The starting design is an antibody Fv modelled against a largely helical face of a DUF3969 domain-containing protein from Pseudomonas. All the structures and outcomes here are computed predictions, and none has been measured in an experiment.

Target sequence: MEKTVALAIEALEPEEATRLVCALALGLLRAVQDEAIDLEEAERLLFSPRTAHTLQHKGLGPELPQLILECCELEDVLSLIPERFAHNVEAMAERFSSLLKGDAGYEERTRKKAGRVDLYVIR

Starting design: VH: QVQLQQWGAGLLKPSETLSLTCAVYGGSLSGYYWSWIRQPPGKGLEWIGEIDSSGSTNYNPSLKSRVTMSVDTSKNQFSLKVSSVTAADTAVYFCARAVKRSRDPSVWGKGTTVTVSS VL: QSVLTQPPSASGTPGQRVSISCSGSSSISIIFGVWWYQQLPGTAPKLLIFLVNYRPSGVPDRFSGSKSGTSASLAISGLRSEDEADYYCAARDSSTGALVFGTGTKVTVL

Structure prediction before any mutation:
């Protein structure tokens, strides 16, 4: 089976989709910090090269796909310099938070039939 | 701290099969890739291939037809076979632990010298 | 055939900065970053730099890495006699998934 849909996100606007993915990423990083999930689970849910490619293809780039790719590097950091892992997780969380804050002017009332974005987590 | 101990026959005749084993101490096979790399005398490093704990492999395309790697999770070991050896297979052979994401070697064994007589 | 090219040798006197280039085709570079290995005479390689510019624990900060386009570079600042070794870059070939080592650079301390 080439595709399995594990998660679908529907948003009316690319900006809304960006905000949803940022909030999810931030939540996963906090869950990793709190040891509620391990990094491997966060990778299965969101932090994969496939996710970054999907976001780019849906026109949600370039910053968000790049942040997702940088989160993929956290596994190498954990493996090779574990003493930096907590710092790097926090740094990534701050970057997603900043991207989310930078979109603060988004108007919720803006509804455009075109621009709907679906995101799938594919196993 | 993870340590790798490797062994196998060091002297072979042409057409024989090279067989090497690497034992893993201080860690599990799970969560990593396991690699073999060789270095002919006076020459550079050549990646042979990698295997994970499920037995999934990726081999150097130039060697793929002659290479088989395997894992034995009950013994915490992984192995390399290279069939139909020639003098060109004379090298020091290293086993290595590779990180899961990048699959690049991070911890290396000490090497086993394999000589194929002419 | 995928090749990562390094200069065959580099040299300097103690305290100097030495740089080693690593270049290849666009199919080799970027997906997993460039890794660097140091091999002292008669020993196994040791990981020196991963993901272009990260140092594993215990590697001195005088070793640094960088990348530009399809090229990567290792720099050794404050060269010391114990830095005399062979140095290899490594990267993935995106078309085959194979790990490719560079041709190697022998660093000599004069």
């Amino acid at each position: 089976m080439e595709k399995t849909v594990a998660l679908a996100i529907e948003a009316l606007e690319p900006e809304e989709a960006t905000r949803l993915v940022c909030a999810l990423a931030l939540g996963l990083l906090r869950a990793v910090q709190d040891e509620a999930i391990d990094l491997e689970e966060a990778e299965r849910l969101l932090f994969s090269p496939r996710t970054a490619h999907t976001l780019q293809h849906k026109g949600l780039g370039p910053e968000l796909p790049q942040l997702i790719l940088e989160c993929c590097e956290l596994e190498d950091v954990l493996s090779l310099i574990p003493e930096r892992f907590a710092h790097n997780v926090e740094a990534m969380a701050e970057r997603f938070s900043s991207l989310l804050k930078g979109d603060a002017g988004y108007e919720e009332r803006t509804r455009k039939k075109a621009g709907r974005v679906d995101l799938y987590v594919i196993r | 701290q993870v340590q790798l101990q490797q062994w196998g026959a060091g002297l072979l005749k042409p057409s024989e099969t090279l067989s090497l084993t690497c034992a893993v101490y201080g860690g599990s096979l799970s969560g990593y890739y396991w690699s073999w790399i060789r270095q002919p005398p006076g020459k550079g490093l050549e990646w042979i291939g990698e295997i994970d704990s499920s037995g999934s492999t990726n081999y150097n395309p130039s060697l793929k037809s002659r290479v088989t790697m395997s894992v034995d999770t009950s013994k915490n070991q992984f192995s390399l076979k290279v069939s139909s050896v020639t003098a060109a297979d004379t090298a020091v052979y290293f086993c290595a632990r590779a990180v899961k994401r990048s699959r690049d070697p991070s911890v290396w064994g000490k090497g086993t010298t394999v000589t194929v007589s002419s | 055939q995928s090749v990562l090219t390094q200069p065959p040798s580099a040299s300097g006197t103690p305290g100097q900065r030495v740089s080693i280039s690593c270049s290849g085709s666009s199919s080799i570079s970027i997906i997993f970053g460039v890794w660097w290995y140091q091999q002292l005479p008669g020993t196994a390689p040791k990981l020196l730099i991963f993901l272009v510019n990260y140092r594993p624990s215990g590697v001195p900060d005088r070793f640094s890495g960088s990348k530009s386009g399809t090229s990567a570079s290792l720099a050794i600042s404050g060269l010391r006699s114990e830095d005399e070794a062979d140095y290899y870059c490594a990267a993935r070939d995106s078309s085959t998934g194979a790990l490719v080592f560079g041709t190697g650079t022998k660093v000599t301390v004069l």

Binder residues carry H: for the heavy chain or L: for the light chain, and target residues have no prefix. Numbering runs sequentially along each chain, without an antibody numbering scheme.

CDR-H3 meets an acidic stretch of the target. H:K100 forms a salt bridge with E40, H:R101 forms one with D76, and H:S102 hydrogen bonds to D76. Nearby, H:V99, L:W35, L:L47 and L:F50 gather around the target's hydrophobic L80. In CDR-L2, L:L51 lies against E73 and D76, L:Y54 rests on R84, and L:S57 hydrogen bonds to E83.

Each candidate is made from the best design so far, called the baseline, and compared with it.

## Candidate 1: L:V52S and L:N53K

Together, L:V52S and L:N53K are predicted to strengthen binding greatly, and both enter the baseline. Neither CDR-L2 position holds a steady contact with the target, before or after. Their neighbour L:Y54, however, gains contacts with V77 and I81, while H:R101 loses its contact with E73. The pair may help the loop seat its tyrosine on hydrophobic surface, though their separate effects are unknown.

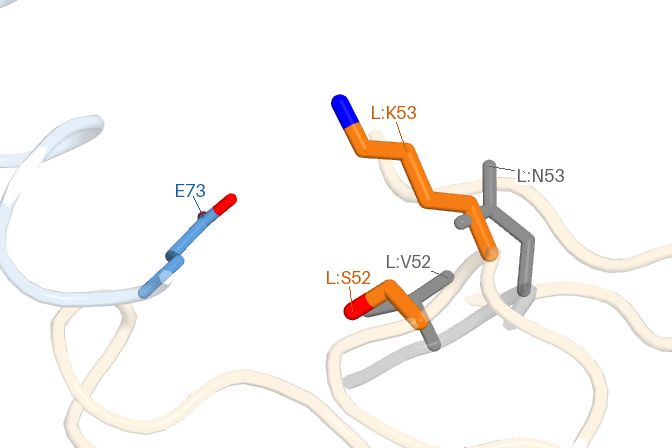
L:V52S and L:N53K are shown with target E73, with old side chains in gray, new ones in orange and the target in blue. Each close-up shows one of several predicted models, with close polar atoms joined by dashes; some don't hold up in repeat predictions, and the text doesn't count them.

## Candidate 2: L:F50K and L:P56L

Combining L:F50K with L:P56L is expected to reduce affinity sharply, so the baseline stays. The framework residue L:F50 sits against D76, V77, L80 and I81, whereas L:P56 only grazes I81. The variant cannot be placed reliably on the target. Putting a charge on that mostly hydrophobic patch is a plausible cause, but losing the proline could also alter CDR-L2.

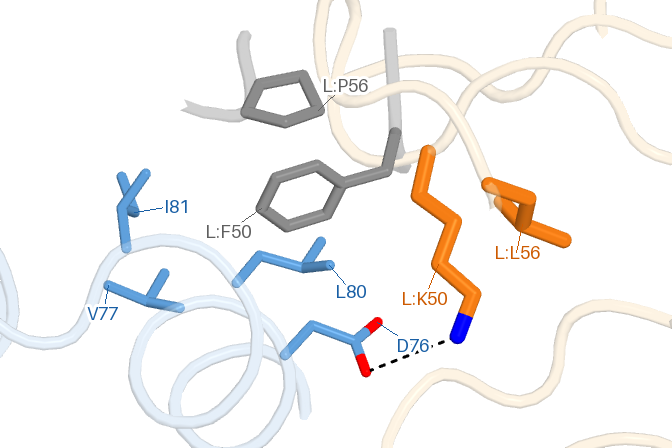
L:F50K and L:P56L are shown with target D76, V77, L80 and I81.

## Candidate 3: L:I30Y

L:I30Y is expected to enhance affinity and is carried forward. This CDR-L1 position makes no lasting contact with the target as either isoleucine or the larger, aromatic tyrosine, so the contacts do not explain the gain.

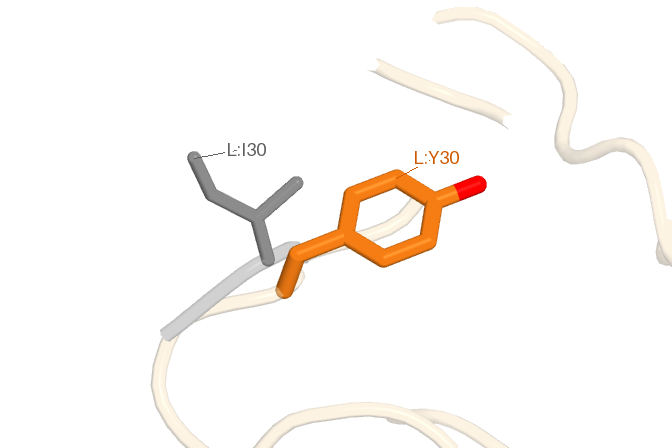
L:I30Y is shown with no target residue close enough to draw.

## Candidate 4: L:Y54F

L:Y54F is predicted to weaken binding, and the tyrosine stays. In the baseline, its ring lies against V77, I81 and R84, and it hydrogen bonds to N88. Phenylalanine, which lacks the hydroxyl, keeps only V77. Elsewhere, H:R101 gains contact with D76 as H:S102 loses its hydrogen bond there. The bond to N88 may help hold the ring across the whole patch.

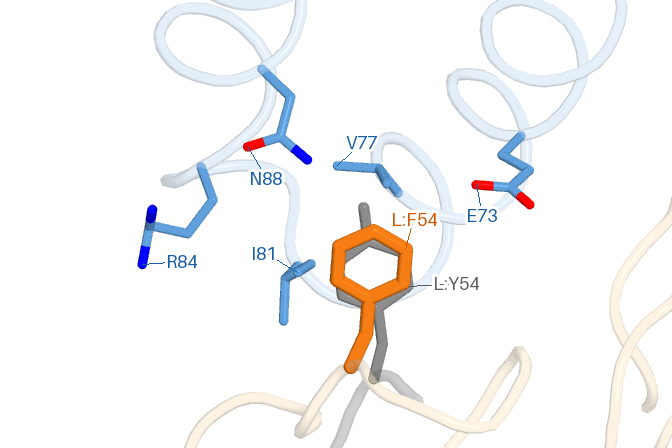
L:Y54F appears with target E73, V77, I81, R84 and N88.

## Candidate 5: L:R55F

With L:R55F, predicted affinity is about the same, and the change is not kept. Both side chains only brush I81 from CDR-L2. L:K53 gains a salt bridge with E73, while L:L51 loses contact with D76. These shifts may offset each other or simply matter little.

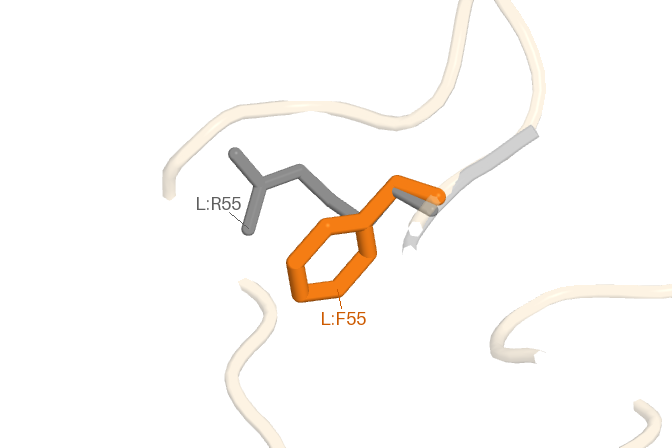
L:R55F is shown with no target residue near enough to include.

## Candidate 6: H:R101E and L:L51R

Making H:R101E and L:L51R together is expected to hurt, and neither is kept. In the current baseline, H:R101 forms a salt bridge with E43, lies against E75 and hydrogen bonds to the backbone of F47. Glutamate retains the E75 contact but brings a negative charge close to E43.

The new L:R51 keeps the leucine's contacts with E73 and D76, adding a salt bridge to D76 and a hydrogen bond to the C72 backbone. L:Y54 gives up R84 and bonds to E73. Repulsion at E43 may outweigh the new bonds, although this pair alone cannot assign the loss.

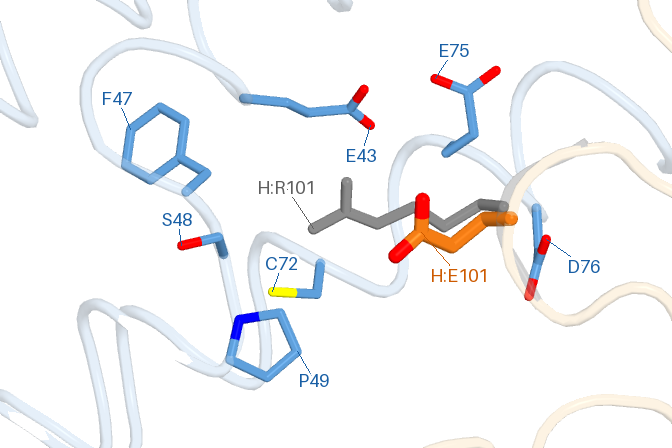
H:R101E is shown with target residues including E43, F47, E75 and D76.

## Candidate 7: H:R101L and L:Y54M

H:R101L with L:Y54M is predicted to weaken binding substantially, leaving the baseline as it is. Leucine cannot reproduce the arginine's bonds to E43 and F47, and methionine lacks the ring and hydroxyl that reach from V77 to N88. No dependable bound arrangement emerges, and either change could be responsible.

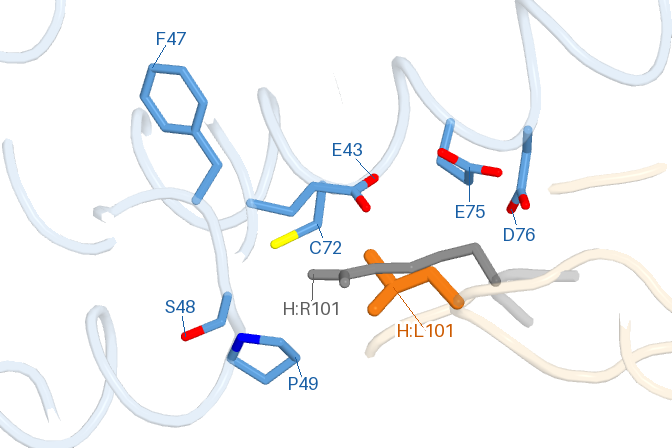
H:R101L appears among target residues including E43, F47 and E75.

## Candidate 8: H:S102Y and L:Y54T

The pairing of H:S102Y and L:Y54T is expected to reduce affinity greatly and is set aside. A bulky ring replaces the small serine that bonds to D76, while a short threonine replaces the tyrosine spanning V77, I81 and R84. Crowding at one site and lost reach at the other are possible, but the variant's position is too uncertain to tell.

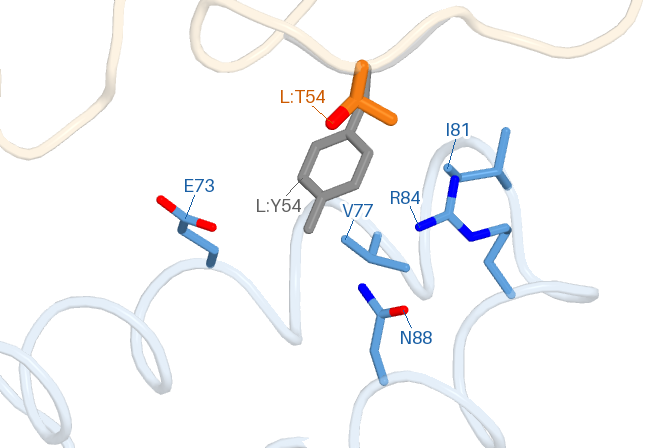
L:Y54T is laid onto the baseline's pose, with target E73, V77, I81, R84 and N88.

## Candidate 9: L:Y54P

On its own, L:Y54P is expected to hurt badly, so the baseline holds. Proline just skims I81 and loses the tyrosine's contacts with V77, R84 and N88. A backbone hydrogen bond appears between L:S57 and target L80 but apparently does not compensate. The loss is larger than with phenylalanine, which suggests that the aromatic ring matters, though proline may also distort the loop.

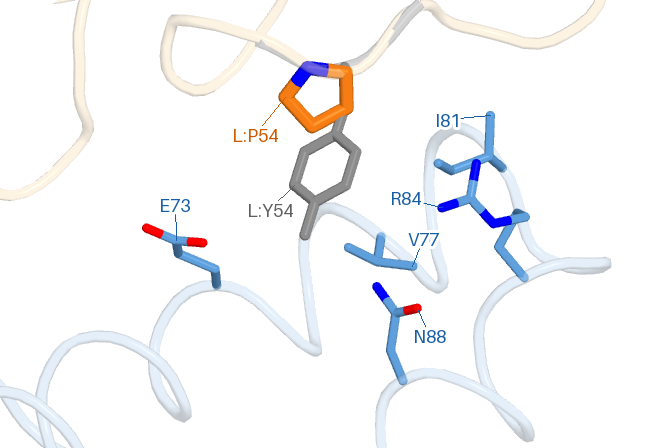
L:Y54P is shown with target E73, V77, I81, R84 and N88.

## Candidate 10: H:S102N and L:R55W

Binding is predicted to weaken sharply with H:S102N and L:R55W, and both are dropped. The serine bonds to D76 and the arginine is at the fringe of I81, but their replacements cannot be located with confidence. Since phenylalanine is tolerated in place of L:R55, suspicion leans toward a poor fit for asparagine beside D76. The larger tryptophan could still contribute.

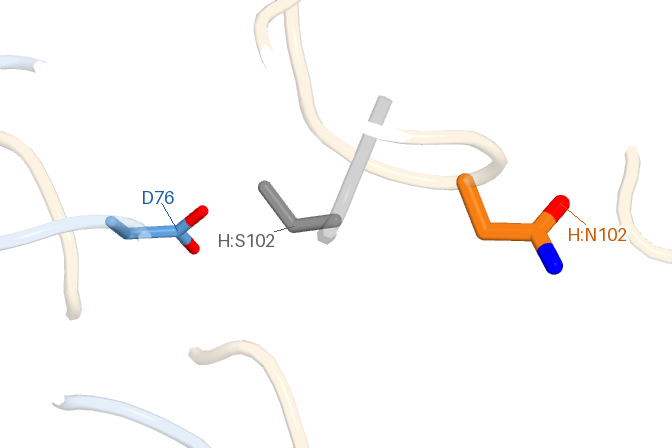
H:S102N is laid onto the baseline's pose beside target D76.

## Candidate 11: H:R101E

H:R101E alone is expected to reduce affinity, and the arginine stays. As in candidate 6, glutamate still touches E75, loses the bond to the F47 backbone and swaps attraction to E43 for a close approach of like charges. With the change isolated, the case for a positive, hydrogen-bonding side chain here is firmer.

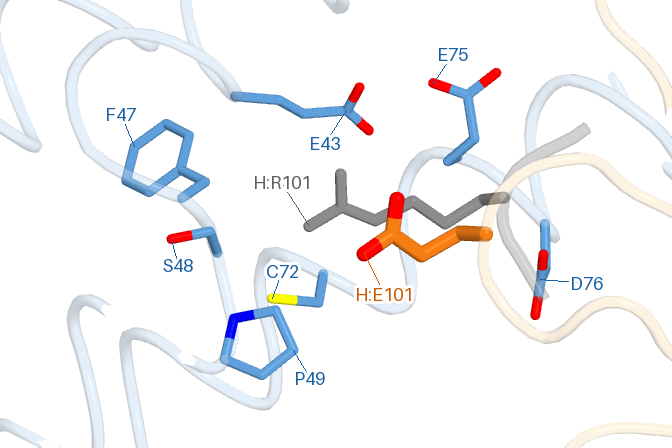
H:R101E is drawn with target residues including E43, F47 and E75.

## Candidate 12: L:Y54K and L:R55V

L:Y54K plus L:R55V is predicted to weaken binding by a wide margin, so neither goes forward. Lysine retains V77 but loses I81, R84 and N88, while valine, like the arginine before it, hardly reaches I81. In CDR-H3, H:R101 picks up E73 and D76, and H:K100 no longer rests against E75. Losing the tyrosine is the likelier cause, given the single changes at that position, but the valine's share is unknown.

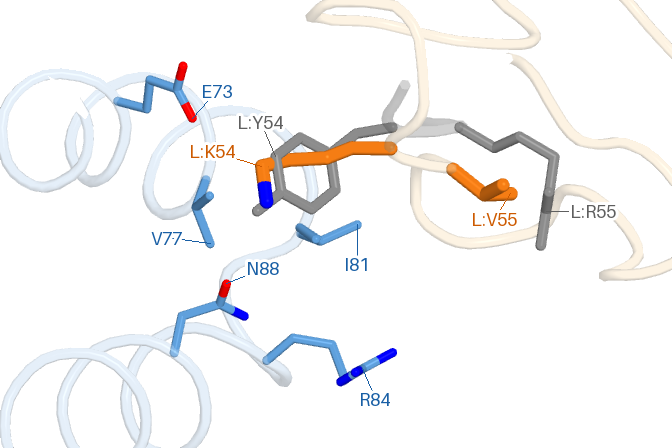
L:Y54K and L:R55V appear with target E73, V77, I81, R84 and N88.

## Candidate 13: L:F50M and L:L51N

Introducing L:F50M and L:L51N is expected to hurt, and the baseline is unchanged. Methionine touches the same residues as phenylalanine, while asparagine trades the leucine's packing against E73 and D76 for a hydrogen bond to E73.

D76 gains a contact with H:V99 and hydrogen bonds from the backbones of H:R101 and H:S102. Meanwhile, H:R101 loses E75 and L:L47 loses target L80. The new polar bonds may be a poor exchange for the fit of a rigid ring and a leucine.

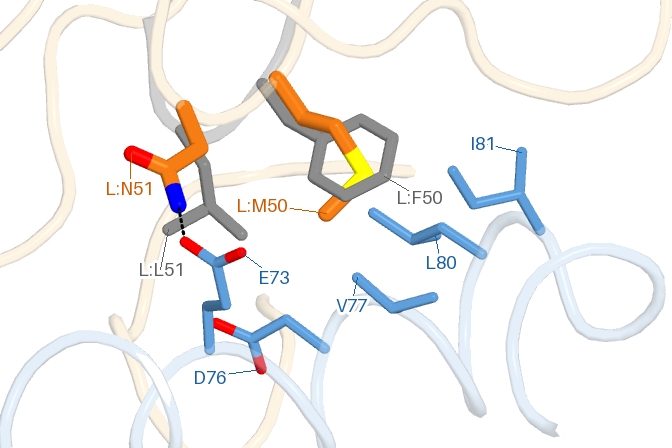
L:F50M and L:L51N are shown with target E73, D76, V77, L80 and I81.

## Candidate 14: H:R101L and L:F50W

Together, H:R101L and L:F50W are expected to reduce affinity severely, and both are discarded. Leucine removes the charge facing E43, and tryptophan may be too large for the phenylalanine's place against V77, L80 and I81. Without a trustworthy model of the complex, both explanations remain tentative.

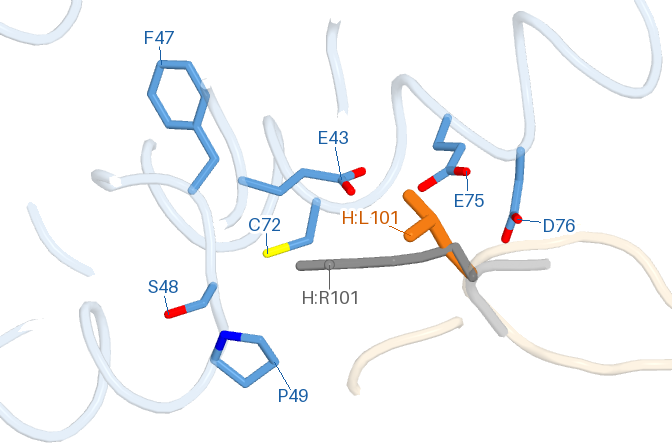
H:R101L is laid onto the baseline's pose, with target residues including E43, F47 and E75.

## Candidate 15: H:K100R and L:I31D

H:K100R with L:I31D is predicted to strengthen binding, and this candidate becomes the baseline. In CDR-H3, the lysine's salt bridges to E40 and E75 give way to arginine's with E43 and E75. In CDR-L1, aspartate keeps the isoleucine's contact with P49, adds target L69 and hydrogen bonds to H53. Neighbouring L:F32 also gains P49.

Arginine's broad charged group suits clustered glutamates, and aspartate is a natural partner for histidine. Either or both could account for the gain.

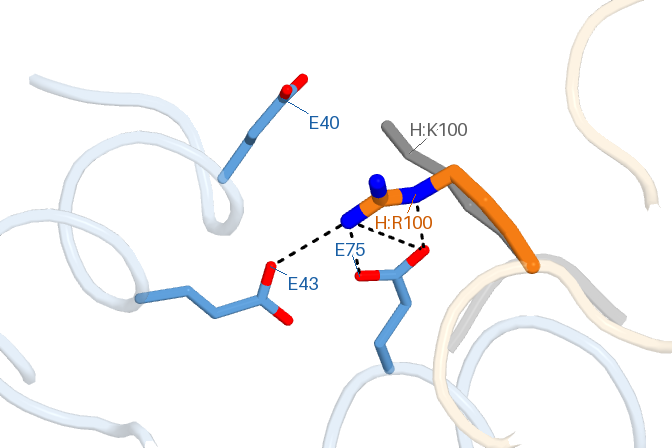
H:K100R is shown with target E40, E43 and E75.

## Candidate 16: L:Y30L and L:D31G

The combination of L:Y30L and L:D31G is expected to hurt a great deal and is not adopted. Glycine loses the aspartate's contacts with P49, H53 and L69, while leucine, like the tyrosine it replaces, has no steady partner. L:F32 also loses C72 and L:W35 loses D76, although H:R101 gains C72. CDR-L1 appears to loosen as a whole. Both changes may contribute, since L:Y30 is predicted to help even without a steady contact.

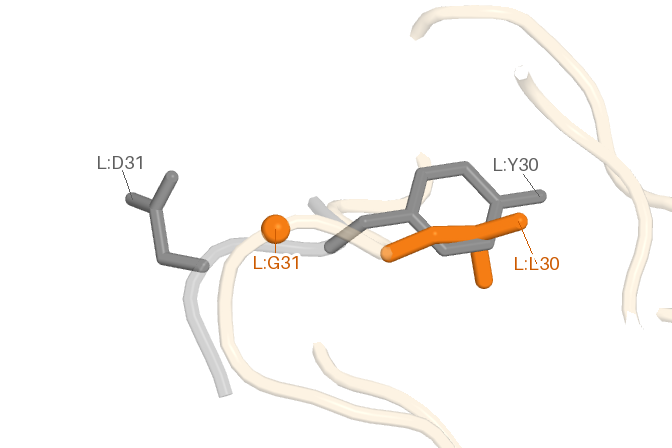
L:Y30L and L:D31G are shown with the old binder laid onto the new pose and no target residue close enough to draw.

## Candidate 17: H:V99G

H:V99G is predicted to weaken binding, so the valine stays. It rests against target L80, whereas glycine only brushes E75 and D76. H:R100 trades its salt bridge with E75 for a backbone hydrogen bond, and H:R101 loses F47 and E75. H:S106 and the backbone of L:S57 make new contacts with L80. The valine may both cover hydrophobic surface and steady CDR-H3 so that its arginines meet their partners.

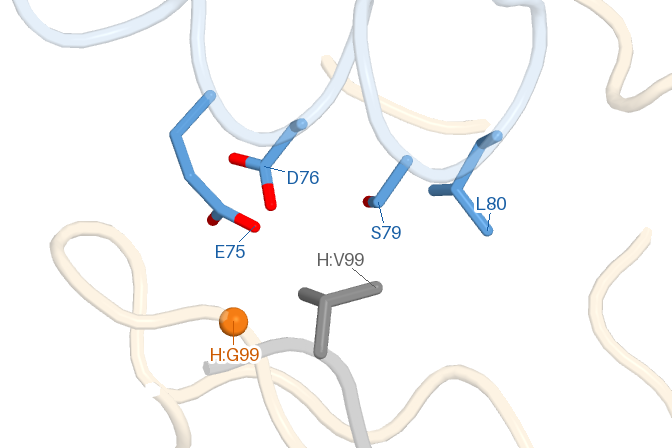
H:V99G appears with target E75, D76, S79 and L80.

## The resulting design and what the target favors

The best design is candidate 15, which carries H:K100R, L:I30Y, L:I31D, L:V52S and L:N53K. It is predicted to bind far more strongly than the start, and its interface is modelled with confidence.

Final design: VH: QVQLQQWGAGLLKPSETLSLTCAVYGGSLSGYYWSWIRQPPGKGLEWIGEIDSSGSTNYNPSLKSRVTMSVDTSKNQFSLKVSSVTAADTAVYFCARAVRRSRDPSVWGKGTTVTVSS VL: QSVLTQPPSASGTPGQRVSISCSGSSSISYDFGVWWYQQLPGTAPKLLIFLSKYRPSGVPDRFSGSKSGTSASLAISGLRSEDEADYYCAARDSSTGALVFGTGTKVTVL

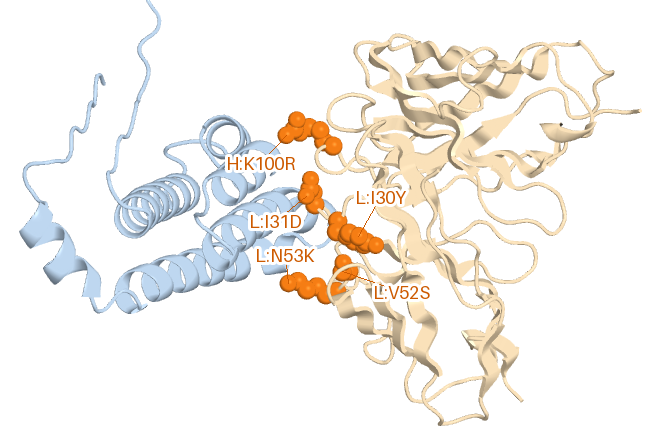
The whole final complex has the target in pale blue and the binder in pale orange, with side chains that differ from the start as orange spheres.

The predictions favor positive charge in CDR-H3, with H:R100 and H:R101 facing E43 and E75, and a small hydrogen-bonding H:S102 beside D76. The target's hydrophobic V77, L80 and I81 are covered by H:V99 and the aromatic L:W35, L:F50 and L:Y54, with L:L51 alongside. Tyrosine seems especially suited to its place because it also reaches N88. In CDR-L1, the favored design has L:D31 as a polar partner for H53 and L:F32 against P49 and C72. L:Y30 and the pair L:S52 and L:K53 are favored too, apparently through indirect effects.

The clearest things to avoid are a negative charge in place of H:R101, removing the hydroxyl or ring of L:Y54, and trimming H:V99 to glycine. Replacing L:F50, L:L51, L:D31 or H:S102 also looks unfavorable in the predictions, though that evidence comes only from paired changes.